Engineer: This site mixes oily and charged side chains across a helix, strands and a loop. How can an antibody cover the former without stranding the latter? The target is a RusA-like resolvase from Actinoplanes, possibly just one domain.

Target sequence: MTAATGTRTWVLRFPAPAEWLSANKRYKRRPDVAIRAWRQATALHARSAQLPRDLQQISVYATLHFTNDRRRDAHNYMAVVKCCVDGLVDYGLIPDDRREHLLWTAITEGDKVPAGPLKALGEIELRIVAEAS

Starting heavy (HC) and light (LC) variable domains, each numbered sequentially: VH: EVQLQQSGVELVRAGSSVKMSCKASGYTFTSYAMNWVKQRPGQGLEWIGYNRPGIDSITYNEKFKGKTTLTVDKSSNTAYMQLRSLTSEDSAVYFCARTLESSSLGLLLYWGQGTTLTVSS VL: DIQMTQIPSSLSASLGDRVSISCRASQDIGLLLNWYQQKPDGTIKLLIYFASQLVSGVPSRFSGSGSGTDYSLTISNLEQEDIATYFCQQLDSNPFTFGGGTKLEIK

Predicted starting complex, target first:
């Protein structure tokens, strides 16, 4: 197989399915429920969007869209990105999240989104990039 | 607040065409798919198709390809559905519906009030 | 096309009852199933997406479950406002087919 000559990109954007997971927050109840919710939502959105399967190398760039202007360090929310990557693995996008398959993850804060009729906690955007080998 | 305002009741003759509208407000029109759904009296819901205005892309249920034409006017945030060669089988309520998110093409969160079409012989 | 079979087609129950509506797909749809409520005035709203995810603002007496080909919507502690027709819909493949609907009445 000749190496791919270009970069392929997919985007998933969906409402936060549970509370945001932050390194600075003390969780009062079942953080494992929120972890599972983020993981499952990502897998289902990947399937609904018909993302490819069995890619060998990707990078994931997450953008967090909160509903308010509170000051935040986006790096404190890497647990969310971890849950989403686990969901992509569950879907079968890549075999696992080891270094040979997941080259880079990054997280940024995007524009505020209004609290919607779902009374949403905000939205996440995952930009998934397949690297040329 | 997201709102989808559909055009009013249509009474038309068999063999003619009709074009109904769905005016969207309260969100970025080009960021979400607009779907159309048919409901005949005493029957369930049938998915017709969607238009993705942000990439000028249209997808149809094959059953409705040839019967329907889905268009949008991005300057007025309005989606349109035209039905041609009308028969009594086309008498129904037609809904427009916006998706939950940009990647959820048939997951219908916001619904218009419906347009009732009656086709007379 | 994926056929969606919804049972029962109509249902009569008392206030406070617990009822379940079944939706079966002709093939595995991987949890890509929604539930909609259509009120008697014709208005439609999304209750549940991806089999079990409750839309914000929908009362918690609504719940969804299932996997593979078999799914259900459960309404606990029925209230008068729950009089409606309920539809399932699969999102796994075009066309995004709906079930035939279940008309719920309070006796």
């Amino acid at each position: 197989m000749t190496a791919a000559t270009g970069t392929r990109t997919w985007v998933l954007r969906f409402p936060a399915p549970a509370e945001w997971l932050s390194a600075n927050k003390r969780y009062k109840r079942r953080p494992d429920v929120a972890i599972r919710a983020w993981r499952q939502a990502t897998a289902l959105h990947a399937r609904s969007a018909q993302l490819p399967r069995d890619l060998q190398q990707i990078s994931v760039y997450a953008t967090l869209h909160f509903t308010n202007d509170r000051r935040r360090d986006a790096h404190n929310y890497m647990a969310v990105v971890k849950c989403c990557v686990d969901g992509l693995v569950d879907y079968g996008l890549i075999p696992d999240d080891r270094r040979e398959h997941l080259l880079w993850t990054a997280i940024t804060e995007g524009d505020k989104v209004p609290a919607g009729p779902l009374k949403a906690l905000g939205e996440i955007e995952l930009r998934i990039v397949a690297e040329a080998s | 607040e997201v709102q989808l305002q559909q055009s009013g009741v249509e009474l038309v003759r068999a063999g003619s065409s009709v074009k109904m509208s769905c005016k969207a407000s309260g969100y970025t029109f080009t960021s979400y798919a607009m779907n159309w759904v048919k409901q005949r009296p005493g029957q369930g819901l049938e998915w017709i198709g969607y238009n993705r205005p942000g990439i000028d892309s249209i997808t149809y249920n094959e059953k409705f390809k040839g019967k329907t034409t889905l268009t949008v006017d991005k300057s007025s945030n309005t989606a349109y559905m035209q039905l041609r060669s009308l028969t009594s089988e086309d008498s129904a309520v037609y809904f427009c519906a916006r998706t939950l998110e940009s990647s959820s093409l048939g997951l219908l969160l916001y619904w218009g009030q419906g347009t009732t079409l009656t086709v007379s012989s | 096309d994926i056929q969606m079979t919804q049972i029962p087609s109509s249902l009569s129950a008392s206030l406070g009852d617990r009822v379940s509506i079944s939706c079966r797909a002709s093939q595995d749809i991987g949890l890509l199933l929604n539930w909609y409520q259509q009120k008697p005035d014709g208005t439609i709203k999304l209750l549940i997406y991806f089999a079990s995810q409750l839309v914000s603002g929908v009362p918690s007496r609504f719940s969804g479950s299932g996997s593979g080909t078999d799914y259900s919507l459960t309404i606990s502690n029925l209230e008068q406002e729950d009089i409606a027709t309920y539809f399932c819909q699969q999102l796994d493949s075009n066309p995004f087919t709906f079930g035939g609907g279940t008309k719920l009445e309070i006796k």

Analyst: Every structure and binding effect here is computed, not measured. Initially, HC CDR3 touches target Leu12, Pro15 and Leu118, while the LC covers the helix from Leu44 to Ser48.

Engineer: Could HC proline 53 to isoleucine and HC leucine 100 to valine give a tighter hold?

Analyst: Yes, a tighter predicted hold, so this becomes the parent, the base for further replacements. In CDR3, the shorter HC Val100 keeps target Leu118 but loses Pro15. HC Ser104 gains a hydrogen bond to target His45, HC Leu109 reaches Pro117, and framework LC Tyr49 meets Leu118. HC position 53, in CDR2, makes no lasting contact either way. The loops may settle differently, but neither replacement can be credited alone.

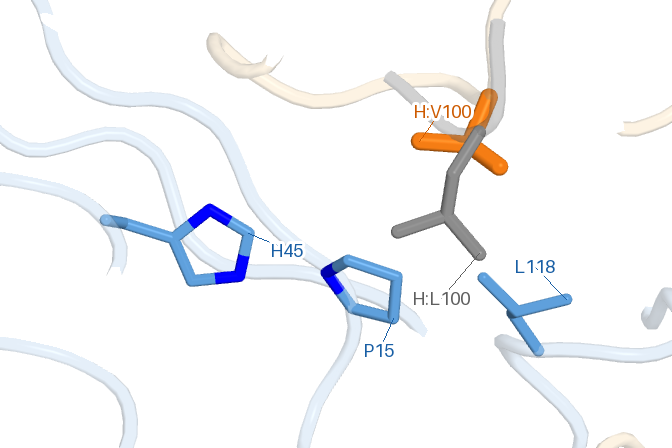
HC leucine 100 to valine near target Pro15, His45 and Leu118, with the old side chain gray, the new orange and the target blue. The close-ups each come from a single predicted structure, whose polar contacts are dashed; a bond that most other predictions lack is treated as absent in the text.

Engineer: How do HC glutamate 101 to tyrosine, HC serine 104 to histidine and LC leucine 32 to tyrosine look?

Analyst: Very poor; predicted binding deteriorates sharply, with no reliable pose. In the parent, HC Glu101 pairs with target Lys119, HC Ser104 hydrogen-bonds to His45 and Ser48, and LC Leu32, in CDR1, rests against Leu44, Arg47 and Ser48. Three new rings may crowd the interface.

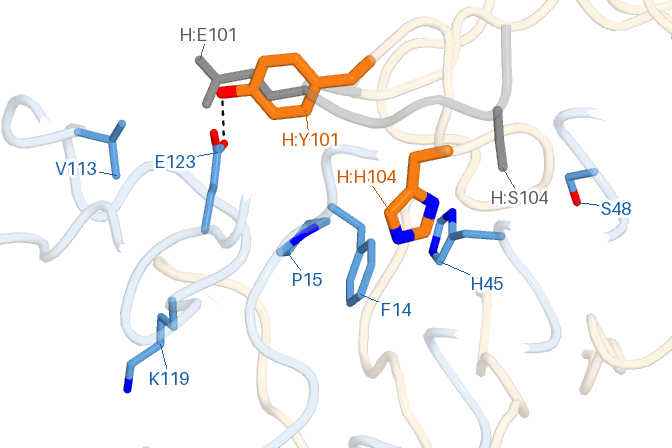
HC glutamate 101 to tyrosine and serine 104 to histidine, with target residues including His45, Ser48 and Lys119.

Engineer: Are LC tyrosine 49 to asparagine and LC aspartate 92 to serine harmful or helpful?

Analyst: Very harmful, the prediction suggests, and the placement becomes uncertain. The pair removes the ring against target Leu118 and the CDR3 carboxylate that forms a salt bridge with target Arg47. Small neutral side chains probably replace neither.

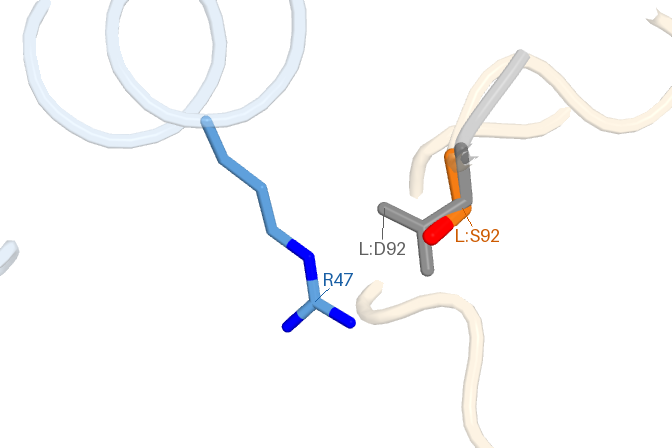
LC aspartate 92 to serine beside target Arg47, overlaid on the parent's pose.

Engineer: Is the variant with HC leucine 109 to valine and LC aspartate 92 to phenylalanine predicted to strengthen or weaken binding?

Analyst: Predicted to weaken it greatly, again without a dependable pose. Valine may fall short of target Pro117 and Leu118, and phenylalanine cannot balance Arg47's charge. Both rounds removing LC Asp92 fare badly, which suggests the salt bridge matters without isolating it.

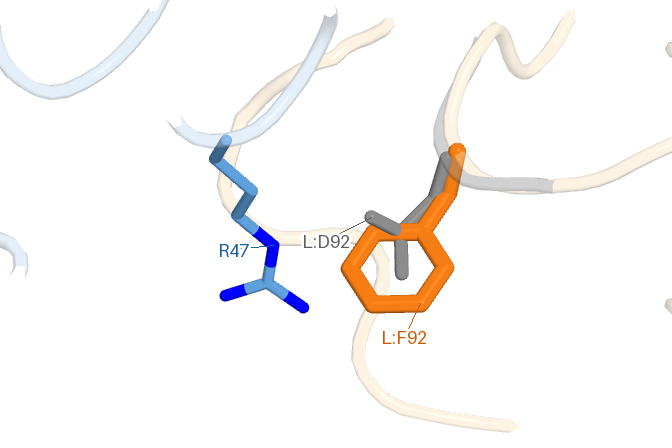
LC aspartate 92 to phenylalanine beside target Arg47, overlaid on the parent's pose.

Engineer: Could HC glutamate 101 to alanine, HC leucine 109 to phenylalanine and LC leucine 91 to phenylalanine tighten the hold?

Analyst: Yes, the modelled hold tightens, and all three carry forward. HC Glu101 paired with target Lys119 but also lay near the negative Glu123. Alanine gives up the salt bridge, relieves that likely repulsion and touches target Phe14. HC Tyr32 now hydrogen-bonds to Glu123, and HC Ser102 bonds backbone to backbone with target Arg13. HC Phe109 keeps Leu118, though it and LC Ser56 lose Pro117. LC position 91, in CDR3, still only grazes target Ser48.

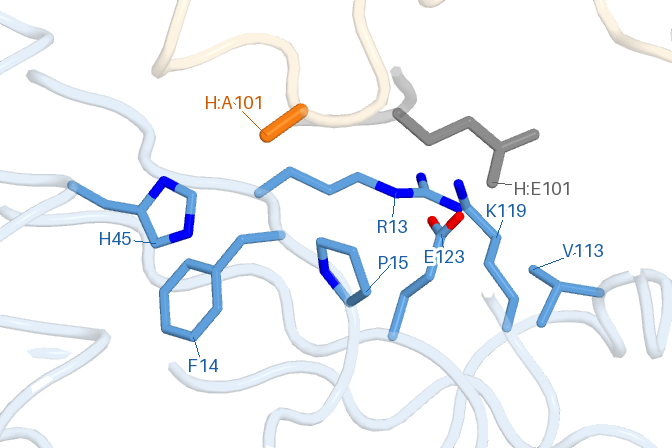
HC glutamate 101 to alanine, with target residues including Phe14, Lys119 and Glu123.

Engineer: What is the outlook for HC phenylalanine 109 to tyrosine with LC leucine 32 to phenylalanine?

Analyst: Poor; computed binding falls steeply. HC Tyr109 touches target Pro117 as well as Leu118, while LC Phe32 keeps Leu44 and Arg47 but loses Ser48. A flat ring may fit the helix badly, or the added hydroxyl may be costly to bury. The contacts alone hardly explain so large a drop.

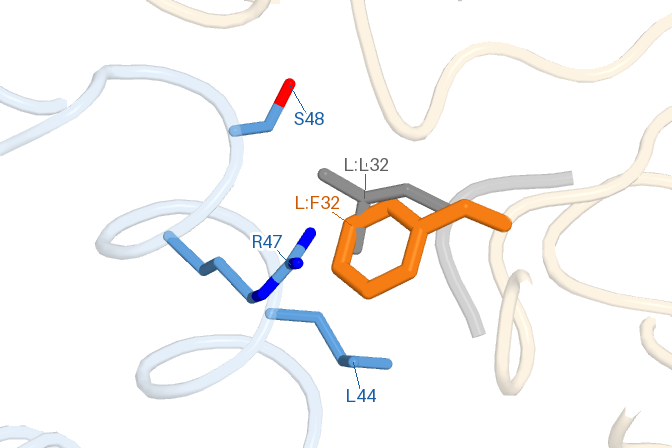
LC leucine 32 to phenylalanine beside target Leu44, Arg47 and Ser48.

Engineer: Do LC glycine 30 to glutamate and LC phenylalanine 50 to leucine harm or help?

Analyst: They harm predicted binding severely, and no convincing pose emerges. LC Gly30, in CDR1, only brushes target Leu44 and Arg47, whereas LC Phe50, in CDR2, lies against Leu44 and His45. Leucine may cover that surface less well, though glutamate could share the blame.

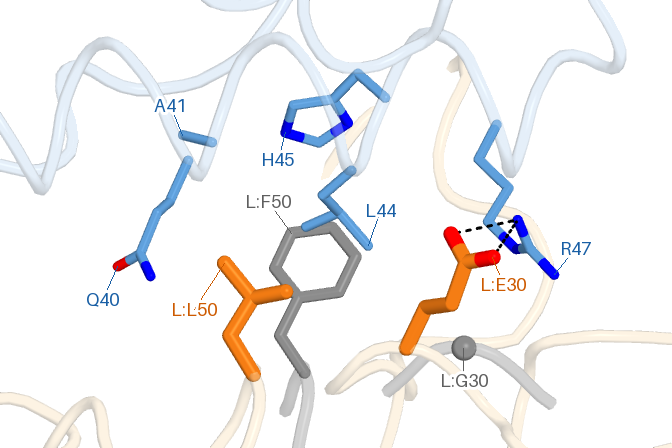
LC phenylalanine 50 to leucine and glycine 30 to glutamate, with target residues including Leu44, His45 and Arg47.

Engineer: Should HC leucine 107 to histidine with LC leucine 32 to methionine strengthen or weaken binding?

Analyst: They are predicted to weaken it. LC Met32 touches the same three helix residues as leucine, and HC position 107, in CDR3, stays off the target. Yet HC Ala101 shifts from target Phe14 to Pro15, and the hydrogen bonds from HC Tyr32 to Glu123 and HC Ser102 to Arg13 disappear. An indirect disturbance of the HC loops is plausible.

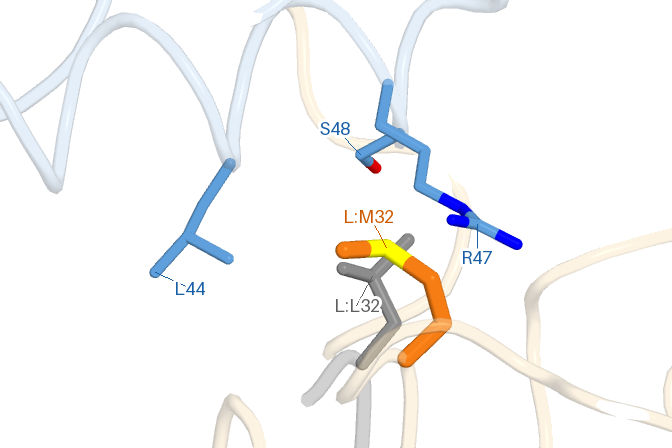
LC leucine 32 to methionine beside target Leu44, Arg47 and Ser48.

Engineer: Could LC glycine 30 to glutamine and LC leucine 31 to tyrosine give a firmer grip?

Analyst: No, the predicted grip is much looser. LC Gln30 adds packing and a hydrogen bond to target Arg47, and LC Tyr31 keeps leucine's contact with Leu44, while HC Tyr32 loses its bond to Glu123. Extra bulk in LC CDR1 might strain the fit, but these contacts leave the size of the loss unexplained.

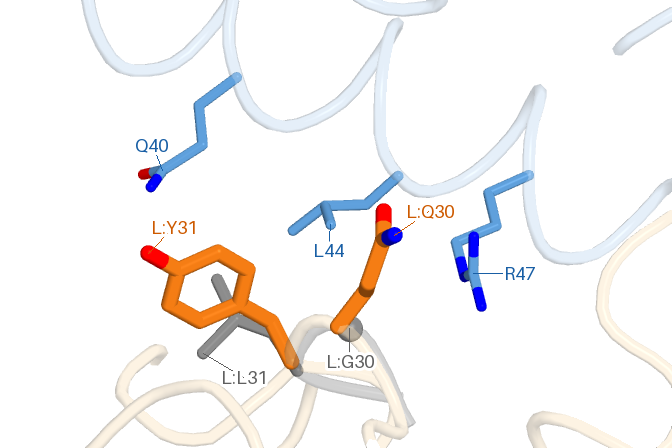
LC glycine 30 to glutamine and leucine 31 to tyrosine near target Gln40, Leu44 and Arg47.

Engineer: How do HC serine 102 to arginine and LC leucine 32 to isoleucine look for binding?

Analyst: Promising: predicted binding improves, making this the parent. HC Arg102 keeps the backbone bond to target Arg13 and adds packing against it, perhaps enough to offset their like charges. LC Ile32 preserves leucine's helix contacts with a similarly compact, branched side chain. LC Asp92 also gains a backbone hydrogen bond with target Gln50.

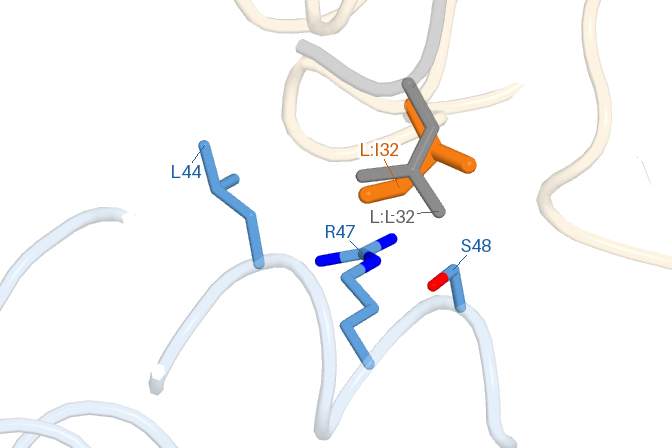
LC leucine 32 to isoleucine beside target Leu44, Arg47 and Ser48.

Engineer: Are HC alanine 33 to valine, methionine 34 to isoleucine and isoleucine 55 to glutamine harmful or helpful?

Analyst: Neither, according to the model, so the parent stays. These CDR1 and CDR2 positions have no persistent target contact before or after. HC Val100 loses target Pro117, and HC Ser104 its bonds to His45 and Ser48, apparently at little net cost.

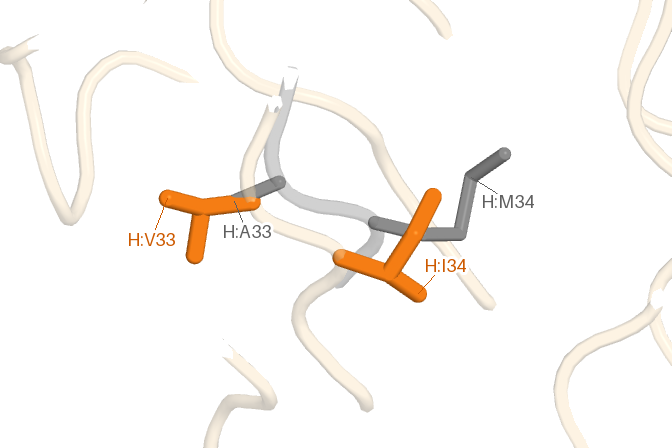
HC alanine 33 to valine and methionine 34 to isoleucine, with no target residue near enough to draw.

Engineer: Is HC methionine 34 to isoleucine with LC glycine 30 to aspartate expected to strengthen or weaken binding?

Analyst: Neither; predicted binding stays about the same, and the parent is kept. HC Ile34 remains away from the target. LC Asp30 forms a salt bridge with target Arg47, but LC Asp28 loses a backbone hydrogen bond with it. That trade may cancel out, especially as Arg47 already has a charged partner.

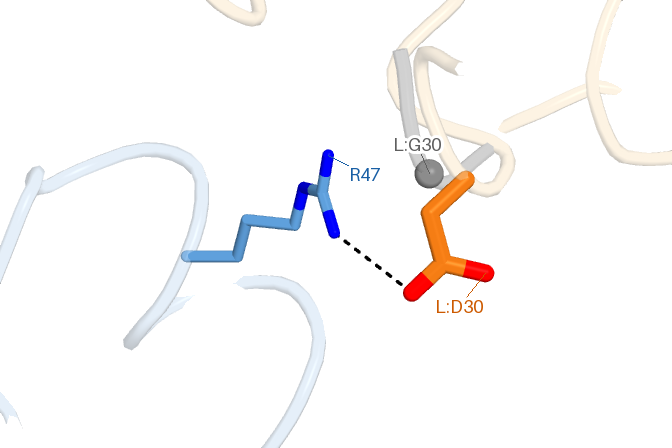
LC glycine 30 to aspartate beside target Arg47.

Engineer: Could LC isoleucine 29 to lysine and LC phenylalanine 50 to leucine tighten the hold?

Analyst: No, the computed hold is far looser and the pose unreliable. Lysine puts positive charge at a CDR1 position that skims target Arg47. Leucine again removes the ring against Leu44 and His45; two heavy losses with different partners make it the likelier suspect.

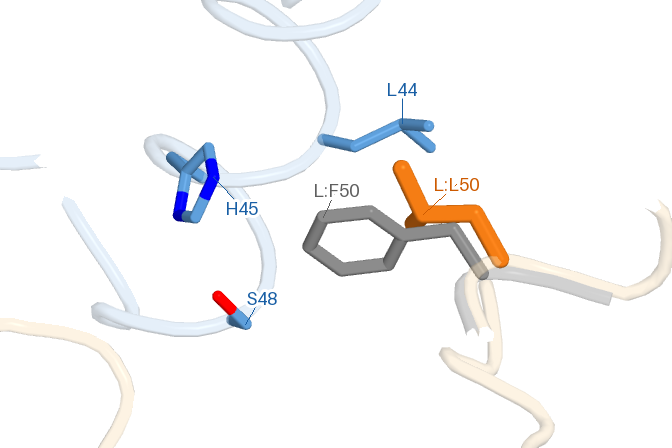
LC phenylalanine 50 to leucine near target Leu44, His45 and Ser48, overlaid on the parent's pose.

Engineer: How promising are HC alanine 33 to valine and HC valine 100 to leucine?

Analyst: Predicted binding improves, and both are kept. The restored HC Leu100 retains target Leu118 but drops Pro117, while HC Val33 makes no lasting contact. HC Leu105 gains target Ala49 and Gln50, and LC Phe50 gains Ser48, as the hydrogen bonds of HC Ser104 and LC Asp28 vanish. Broader packing may outweigh those bonds. Since both directions at position 100 accompany gains, its preference may depend on its neighbors.

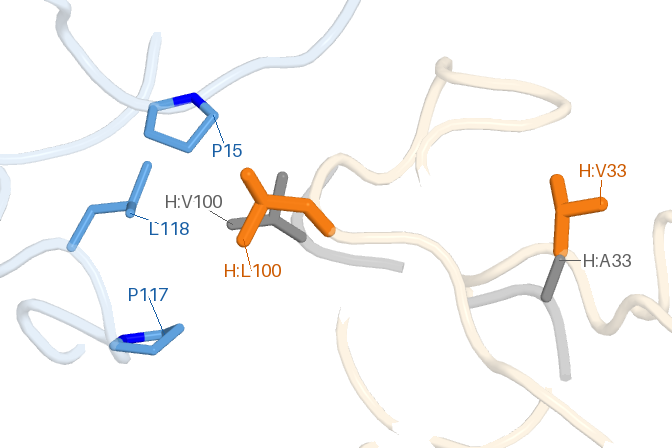
HC valine 100 to leucine and alanine 33 to valine, with target Pro15, Pro117 and Leu118.

Engineer: Would HC tyrosine 32 to proline, alanine 101 to isoleucine and phenylalanine 109 to histidine harm or help?

Analyst: Harm, by the prediction. HC Ile101 extends from target Phe14 to Pro15 and His45, and HC Ser104 regains its bonds. But the more polar HC His109 leaves Pro117, HC Pro32 in CDR1 loses a faint touch on Glu123, HC Arg102 releases Arg13, and HC Leu105 loses Ala49. Those losses seem to outweigh the gains.

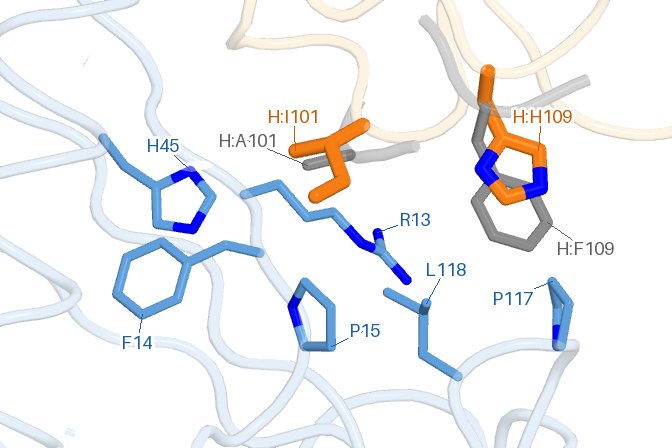
HC alanine 101 to isoleucine and phenylalanine 109 to histidine, with target residues including Arg13, Phe14 and Pro117.

Engineer: Which design comes out best overall?

Analyst: The parent from round 14, with a confidently modelled interface and far better predicted binding than the start. Its replacements are HC Val33, Ile53, Ala101, Arg102 and Phe109, plus LC Ile32 and Phe91.

Final sequences: VH: EVQLQQSGVELVRAGSSVKMSCKASGYTFTSYVMNWVKQRPGQGLEWIGYNRIGIDSITYNEKFKGKTTLTVDKSSNTAYMQLRSLTSEDSAVYFCARTLARSSLGLLFYWGQGTTLTVSS VL: DIQMTQIPSSLSASLGDRVSISCRASQDIGLILNWYQQKPDGTIKLLIYFASQLVSGVPSRFSGSGSGTDYSLTISNLEQEDIATYFCQQFDSNPFTFGGGTKLEIK

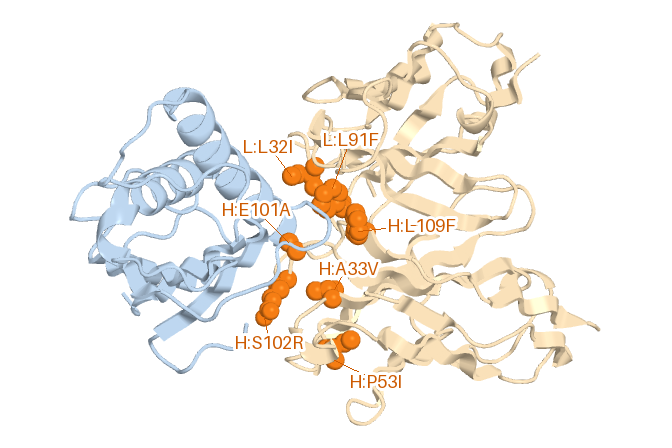
The final complex, target pale blue and binder pale orange, with side chains that differ from the start as orange spheres.

Engineer: So what does this target want?

Analyst: On the target helix, the predictions favor branched hydrophobic side chains at LC 31 and 32, a ring at LC 50, and LC Asp92 opposite Arg47. Around target Pro117 and Leu118, they favor an aliphatic residue at HC 100, with HC Phe109 and LC Tyr49. Along the target strand, they favor small, neutral HC Ala101 against Phe14, and backbone bonds from HC Arg102 and Ser103 to Arg13. They disfavor rings at LC 31 or 32, polar rings at HC 109, and giving up LC Phe50 or Asp92, although each of these lessons rests on combined replacements.